# Antibody mutations against DNA polymerase III subunit delta

The target is DNA polymerase III subunit delta from Rhodobacterales, possibly a single domain of it.

Target sequence: MLDILTYIAGIDRPKLLVKAARIGADTYHRDRHLPRLLRSAGAPKSALSLLKLAEIEADLNTQRVAKDATYSVTRHVAVLSAIVGEARLMQAAARE

Starting heavy (HC) and light (LC) variable domains, each numbered sequentially: VH: EVQLVESGGGLVKPGGSLKLSCAASGFTFSKASMSWVRQSPEKRLEWVAEVFINGGITYYPDTLTGRFTISRDNAKNTLYLEMTSLRSEDTAMYYCASATNARYYWGQGTLVTVSA VL: DIVMTQSPSSLAVSVGEKVTMSCRSSQSLLSELLGLNALAWFQQKPGQSPKMLIYWASRRQSGVPDRFTGSGSGTDFTLTISSVQAEDLAVYYCKQFKRGDTFGGGTKLEIK

Backbone model:
Amino acid sequence: MLDILTYIAGIDRPKLLVKAARIGADTYHRDRHLPRLLRSAGAPKSALSLLKLAEIEADLNTQRVAKDATYSVTRHVAVLSAIVGEARLMQAAARE
Amino acid sequence: EVQLVESGGGLVKPGGSLKLSCAASGFTFSKASMSWVRQSPEKRLEWVAEVFINGGITYYPDTLTGRFTISRDNAKNTLYLEMTSLRSEDTAMYYCASATNARYYWGQGTLVTVSA
Amino acid sequence: DIVMTQSPSSLAVSVGEKVTMSCRSSQSLLSELLGLNALAWFQQKPGQSPKMLIYWASRRQSGVPDRFTGSGSGTDFTLTISSVQAEDLAVYYCKQFKRGDTFGGGTKLEIK
């Protein structure tokens, strides 16, 4: 069964990339970081933001595996950090 | 109130085909992942198919790949399961399931019986 | 595929007793990205559809009584009912959702 958090739980990436993303999530601020990552004027609700970030992340991972010259590890870490940050926010809201 | 109502079950001979439907209401269908889960007469639960919220990504267990096709019509709030080449071991209660807002909902099921 | 094994297959207890049942996976259910275990517990009362009790190994769904507790990590998980009530008569299933979905065989709880 796939909701967006379940999809994210199945993401399997190299351990160093995951570690960097989790550290980056500790300083993630959605109002500051999310518009730049999504190339949008605002910060959509967490569920929509996670969907958009997951699409971007999938493209970045395809670039990484294909060793594409345009691949940016810095951008990949930033996107994964935002995914972790948004997932934390969404799970915190669900507890209410 | 979330409701999932399955239909389309029935008796079919081996090798036959069926198309199940699930009418959904009480939530934003286009933002929910949808799945089919079946329960055998022996009460074993088995995931049959899932479709991601955008409809373009589908998943099946390896044992069922090629025989079953999940699809969704977000305009009609309806989930489908197309089953072909049915076998006696496909006899089960077929449930529609939805995951939305960290909640998991099941329909009441539709019975599929595959028997000569 | 990840294989899910539940034990015991059935048990019978009296109202008020504590019940513990086990769910074991063939592979770790820990999502390293999220730091959470992709395991859910479902309750199926006679004649009813399954209902989710526990999500992410330990998080109760809204409306689930506090007597239901999920615990464990990695490959070993436990559902505990601290003081069984008559309405807890059901089959209990665990399900992994890290790679597809796989259900355990269930634990049938009977009330003496």

All structures and binding outcomes here are computational predictions, and none has been measured.

## LC F97->L

The first candidate, LC F97->L in CDR-L3, leaves computed binding about level with the starting design. Leucine rests against target T6 as phenylalanine does, suggesting that this contact needs no aromatic ring. A hydrogen bond from LC Y55 to target D3 also disappears. The mutation is not kept.

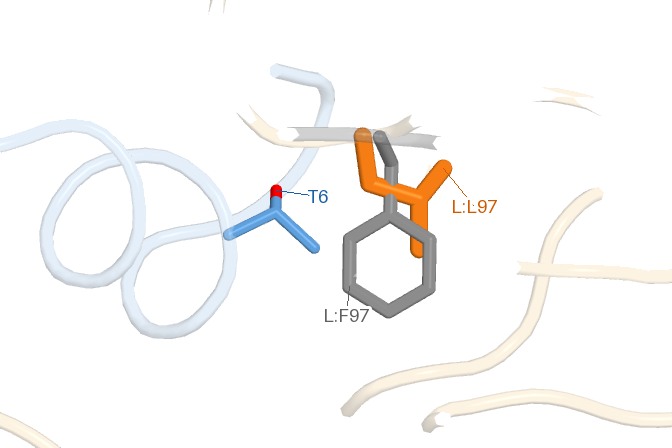
LC F97->L beside target T6, with the old side chain gray, the new one orange and target residues blue. Only one of the repeated predictions is pictured each time, with dashes for its possible hydrogen bonds; the text follows the consensus of the predictions, so the two can differ.

## LC L33->I and LC Y55->P

Pairing LC L33->I in CDR-L1 with the framework mutation LC Y55->P makes little difference to computed binding. Isoleucine trades target I11 and L80 for I8 and V18, remaining on a hydrophobic surface that includes V84. Proline cannot supply the tyrosine's hydrogen bond to target D3, so that bond seems dispensable. The starting design stays.

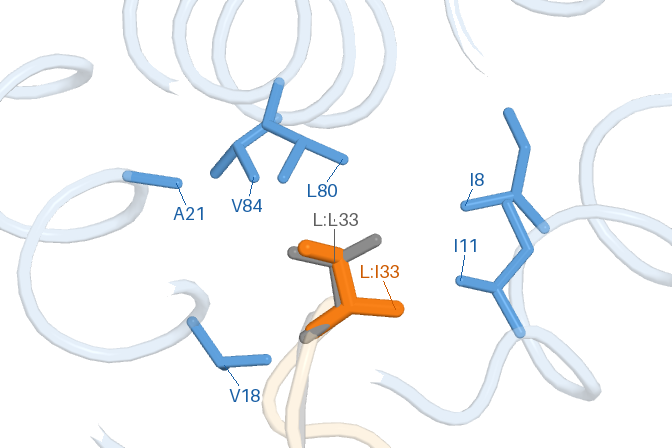
LC L33->I among target I8, I11, V18, A21, L80 and V84.

## LC G35->E

With LC G35->E in CDR-L1, computed binding goes up. Glycine, lacking a side chain, only grazes target R22. Glutamate lies along that arginine and forms a salt bridge with it, which probably explains the gain.

Elsewhere, HC F52 gains contact with target D3, while hydrogen bonds from HC E50 to the target M1 backbone and from LC Y55 to D3 are lost. This candidate becomes the best design so far.

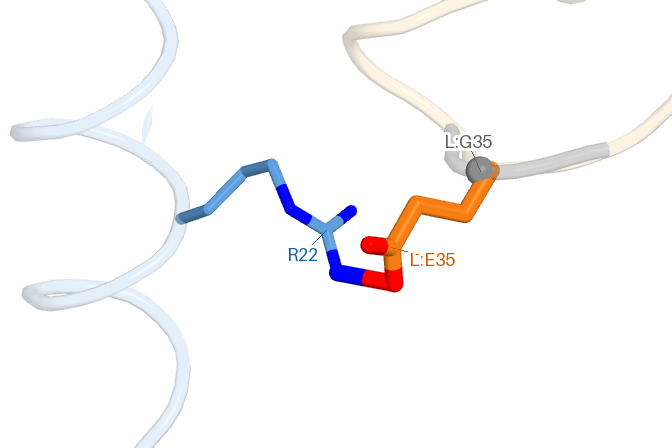
LC G35->E next to target R22.

## LC L34->Y

LC L34->Y, in the same loop, sends computed binding sharply down. Leucine fits against target I8 and A9, whereas the tyrosine candidate yields no reliable bound arrangement. A larger, rigid ring with a polar tip may not fit this nonpolar spot, although there are no dependable new contacts to confirm that. Leucine is retained.

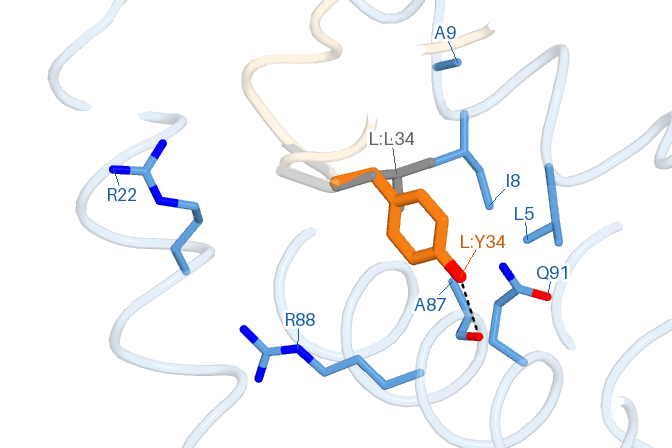
LC L34->Y with target L5, I8, A9, R22, A87, R88 and Q91.

## HC F52->L and LC A38->Q

Computed binding goes down when HC F52->L in CDR-H2 accompanies LC A38->Q in CDR-L1. The phenylalanine lies against target D3, but leucine merely brushes Y7. Glutamine makes fuller contact with target A9 than alanine does, and LC S31 gains a hydrogen bond to the A9 backbone. Losing the ring's broad surface may outweigh these additions, but the two effects cannot be separated. Neither mutation is kept.

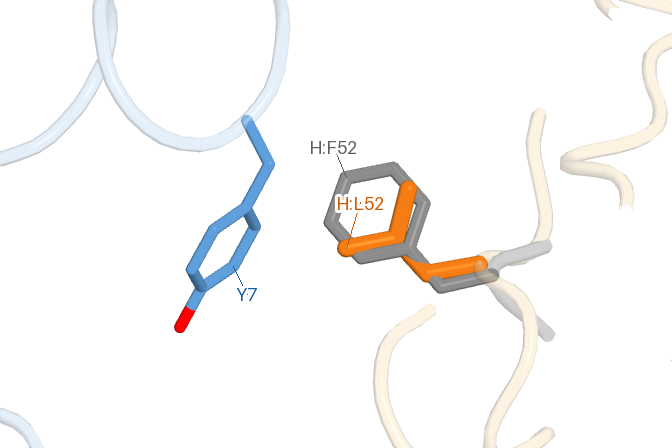
HC F52->L near target Y7, with the old binder laid onto the new pose.

## LC E32->Y and LC L33->M

The CDR-L1 pair LC E32->Y and LC L33->M lowers computed binding. Tyrosine covers target K15, V18 and R22, which glutamate only skims, but removes a negative charge near two basic residues. Methionine keeps target L80 and V84 and exchanges I11 for V18, while the backbone hydrogen bond to R22 passes from LC position 33 to 32. Either the lost charge or the altered fit could be responsible, and the pair is dropped.

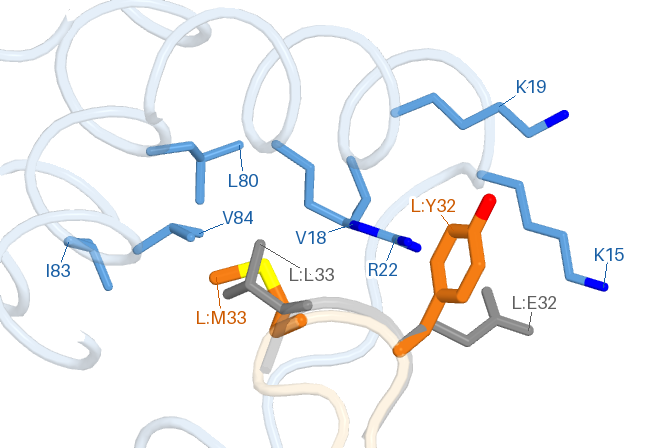
LC E32->Y and LC L33->M with target K15, V18, K19, R22, L80, I83 and V84.

## HC I57->H

After HC I57->H in CDR-H2, computed binding is essentially unchanged. A glancing contact with target L51 becomes an equally faint one with E55, as expected at the edge of an interface. HC E50 gains hydrogen bonds to the target M1 and L2 backbone, and HC Y59 meets M1, while HC F52 leaves D3. These shifts bring no net benefit, so isoleucine stays.

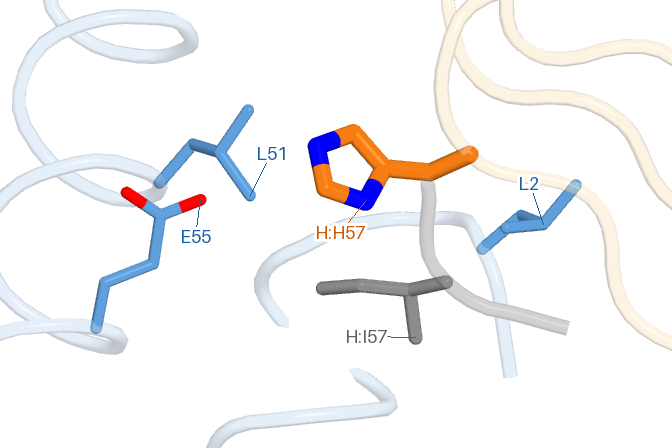
HC I57->H near target L2, L51 and E55.

## HC K31->D and LC K98->L

Combining HC K31->D in CDR-H1 with LC K98->L in CDR-L3 holds computed binding about steady. Neither residue at HC position 31 touches the target consistently, which may be why the charge reversal is tolerated. Leucine settles against target A9, where lysine only skirts A9 and G10, and LC S31 gains its bond to the A9 backbone. The best design so far stands.

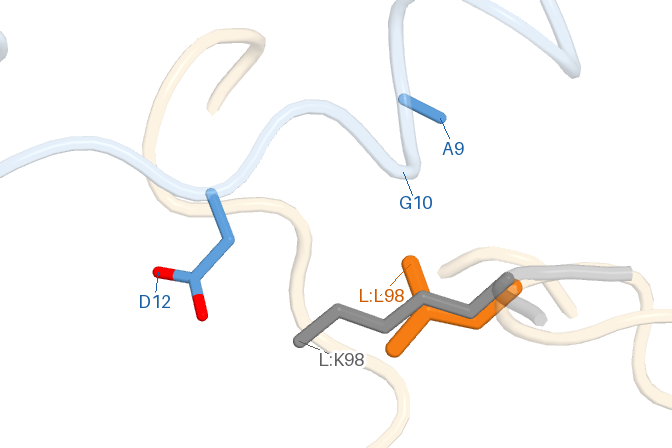
LC K98->L beside target A9, G10 and D12.

## LC R59->N and LC F97->Y

LC R59->N in CDR-L2, together with LC F97->Y, produces no clear change in computed binding. The arginine forms a hydrogen bond with target Q91 but sits near the like-charged R95. Asparagine removes that repulsion and bonds to R95 instead, while tyrosine preserves the T6 contact. Contacts from HC A99 and Y104 to target L2, and from LC L33 to I11, fall away, perhaps offsetting any benefit. The pair is not adopted.

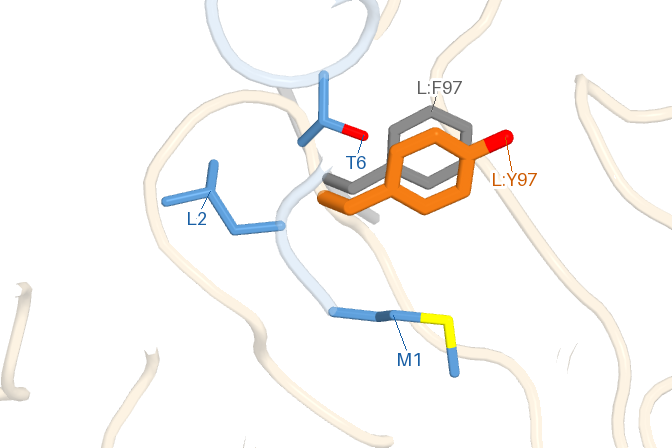
LC F97->Y with target M1, L2 and T6.

## LC W56->L

Computed binding drops steeply with LC W56->L in CDR-L2. Tryptophan spans target L5 and A9, but leucine reaches only L5, and the binder shifts position. LC L34 loses target A9 and picks up A87, LC L33 meets V18, and HC F52 and Y104 lose D3 and L2, respectively. The broad indole ring probably helps seat the whole antibody against this helix. Tryptophan remains.

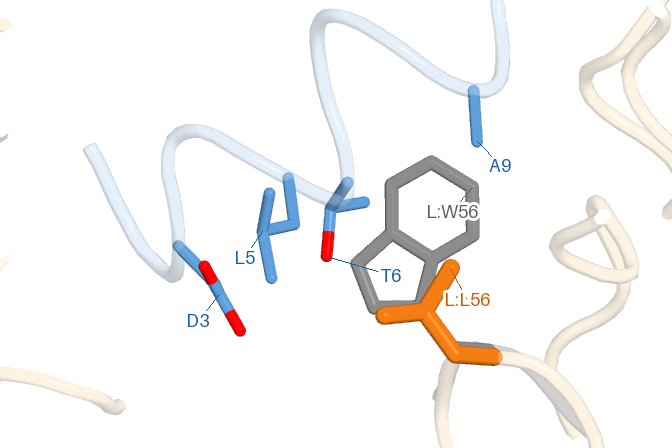
LC W56->L with target D3, L5, T6 and A9, the old binder laid onto the new pose.

## HC E50->I

The candidate with HC E50->I in CDR-H2 shows much the same computed binding. Glutamate is only loosely in touch with target L2 and D3 here, while isoleucine nestles against M1 and L2. A nonpolar side chain suits those residues but cannot form hydrogen bonds with their backbone, so the two options may be roughly equivalent. Glutamate is kept.

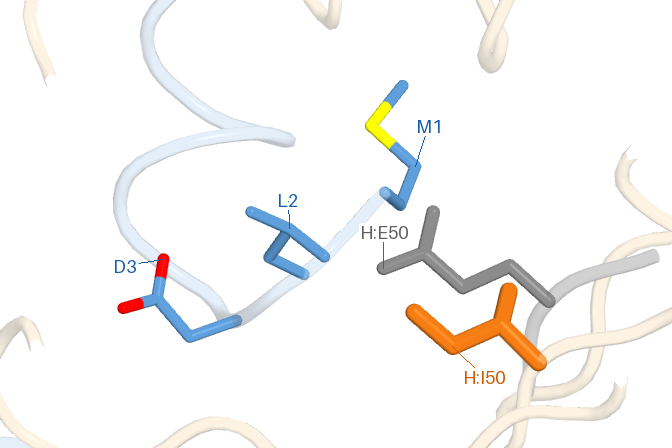
HC E50->I beside target M1, L2 and D3.

## HC S33->G and HC T100->E

With HC S33->G in CDR-H1 and HC T100->E in CDR-H3, computed binding goes up. Glycine gives up serine's hydrogen bond to the target L2 backbone and most of its contact with D3. Glutamate just reaches D3, whereas threonine has no consistent partner. HC E50 now lies against target M1 and bonds to its backbone, while HC F52 loses D3 and LC W56 loses L5.

These contacts do not readily explain the gain. Glycine may give the target's N-terminus room to settle, but neither mutation can be credited alone. Both join LC E35 in the best design so far.

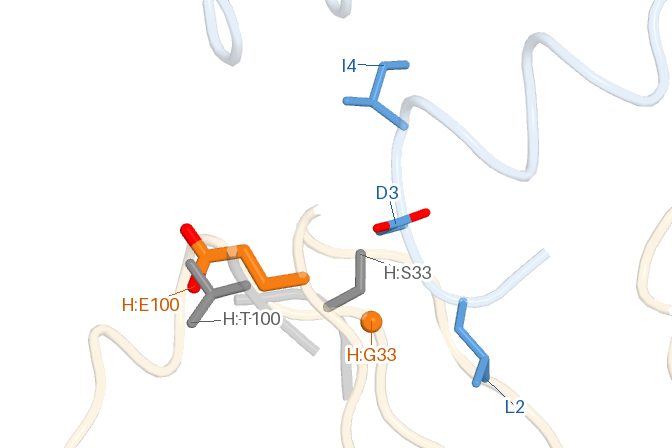
HC S33->G and HC T100->E around target L2, D3 and I4.

## HC F52->A and LC L36->Y

A large fall in computed binding follows HC F52->A with LC L36->Y in CDR-L1. Phenylalanine now bridges target I4 and L51, and alanine makes no lasting contact. Tyrosine improves on leucine's faint contact with target Q91, and LC W56 regains L5. Both candidates that remove the HC F52 ring fare worse, pointing to a need for it, although each carries a second mutation. This pair is discarded.

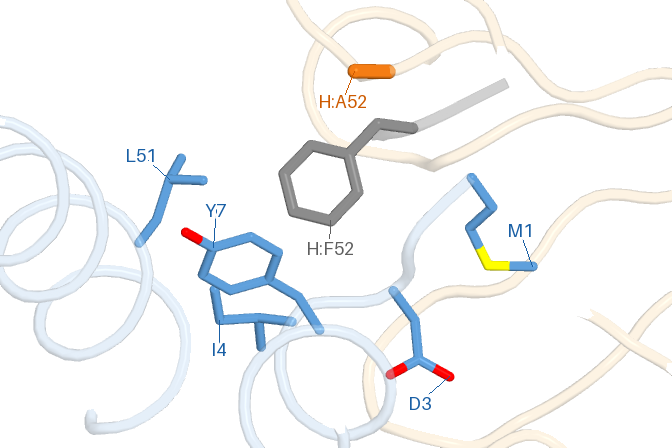
HC F52->A with target M1, D3, I4, Y7 and L51.

## LC F97->Y

On its own, LC F97->Y leaves computed binding about where it is. Either ring leans on target T6, and the added hydroxyl finds no evident partner. HC F52 gains target D3 while HC I53 loses L51. As with leucine earlier, the position appears tolerant, and phenylalanine stays.

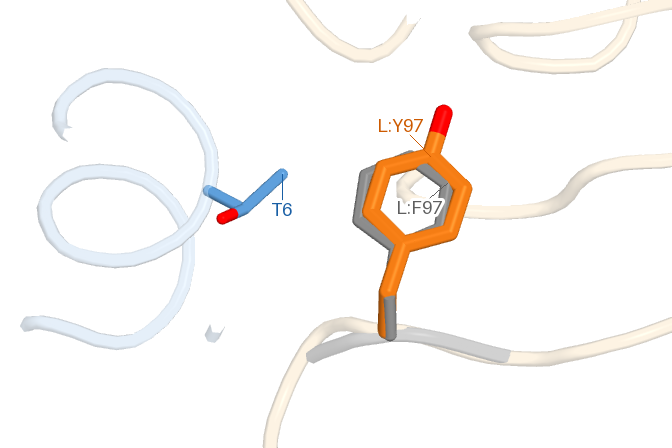
LC F97->Y against target T6.

## HC A32->V and LC R59->W

Introducing HC A32->V in CDR-H1 and LC R59->W brings computed binding down. Valine brushes target L2, where alanine has no regular contact. Tryptophan removes the like-charge pairing with target R95 and spreads across Q91, A94 and R95, and LC W56 regains L5. However, HC F52 and I53 both lose target L51. The added bulk at either site may pull the heavy chain off that patch. Neither mutation is carried forward.

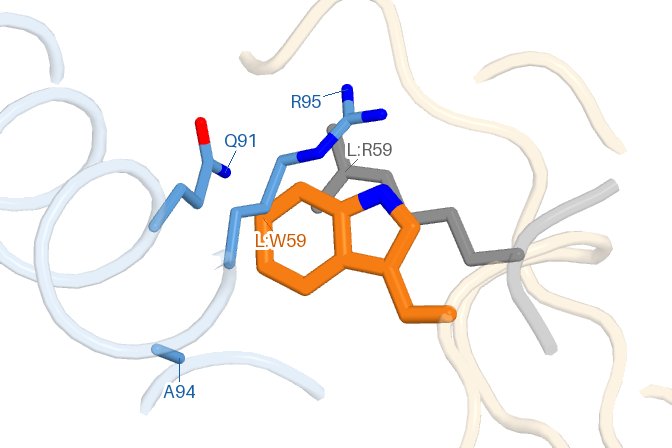
LC R59->W beside target Q91, A94 and R95.

## The final design and what the target favors

The best design overall carries LC G35->E, HC S33->G and HC T100->E. Its computed binding is far above that of the starting design, and its interface is predicted with confidence.

Final sequences: VH: EVQLVESGGGLVKPGGSLKLSCAASGFTFSKAGMSWVRQSPEKRLEWVAEVFINGGITYYPDTLTGRFTISRDNAKNTLYLEMTSLRSEDTAMYYCASAENARYYWGQGTLVTVSA VL: DIVMTQSPSSLAVSVGEKVTMSCRSSQSLLSELLELNALAWFQQKPGQSPKMLIYWASRRQSGVPDRFTGSGSGTDFTLTISSVQAEDLAVYYCKQFKRGDTFGGGTKLEIK

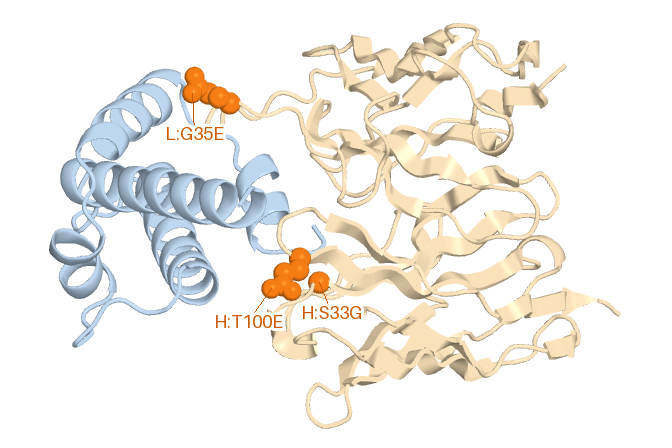
The whole final complex, with the target pale blue, the binder pale orange and side chains that differ from the start as orange spheres.

The predictions favor a hydrophobic grip on the target's N-terminal helix and its neighbors. This means tryptophan at LC 56 over target A9, leucine at LC 34 against I8 and A9, and probably phenylalanine at HC 52 across I4 and L51, supported by HC I53. An aliphatic residue at LC 33 suits the patch around target V84.

Beside this core, the predictions favor glutamate at LC 35, paired with target R22. Near the target's N-terminus they favor HC G33 and E100 as a pair. Hydrogen bonds from HC E50 and LC S31 to the target backbone complete the fit, with CDR-H3 reaching D3, M90 and A94.

LC 97 accepts leucine, phenylalanine or tyrosine, and HC 50 and 57 also tolerate the substitutions tried, without predicted gain. The changes to avoid are leucine in place of LC W56, tyrosine in place of LC L34 and, less certainly, removal of the HC F52 ring. Added bulk at the rim also deserves caution, since the candidates with LC Y32, Y36 or W59, each alongside another mutation, gain local contact yet lose computed binding.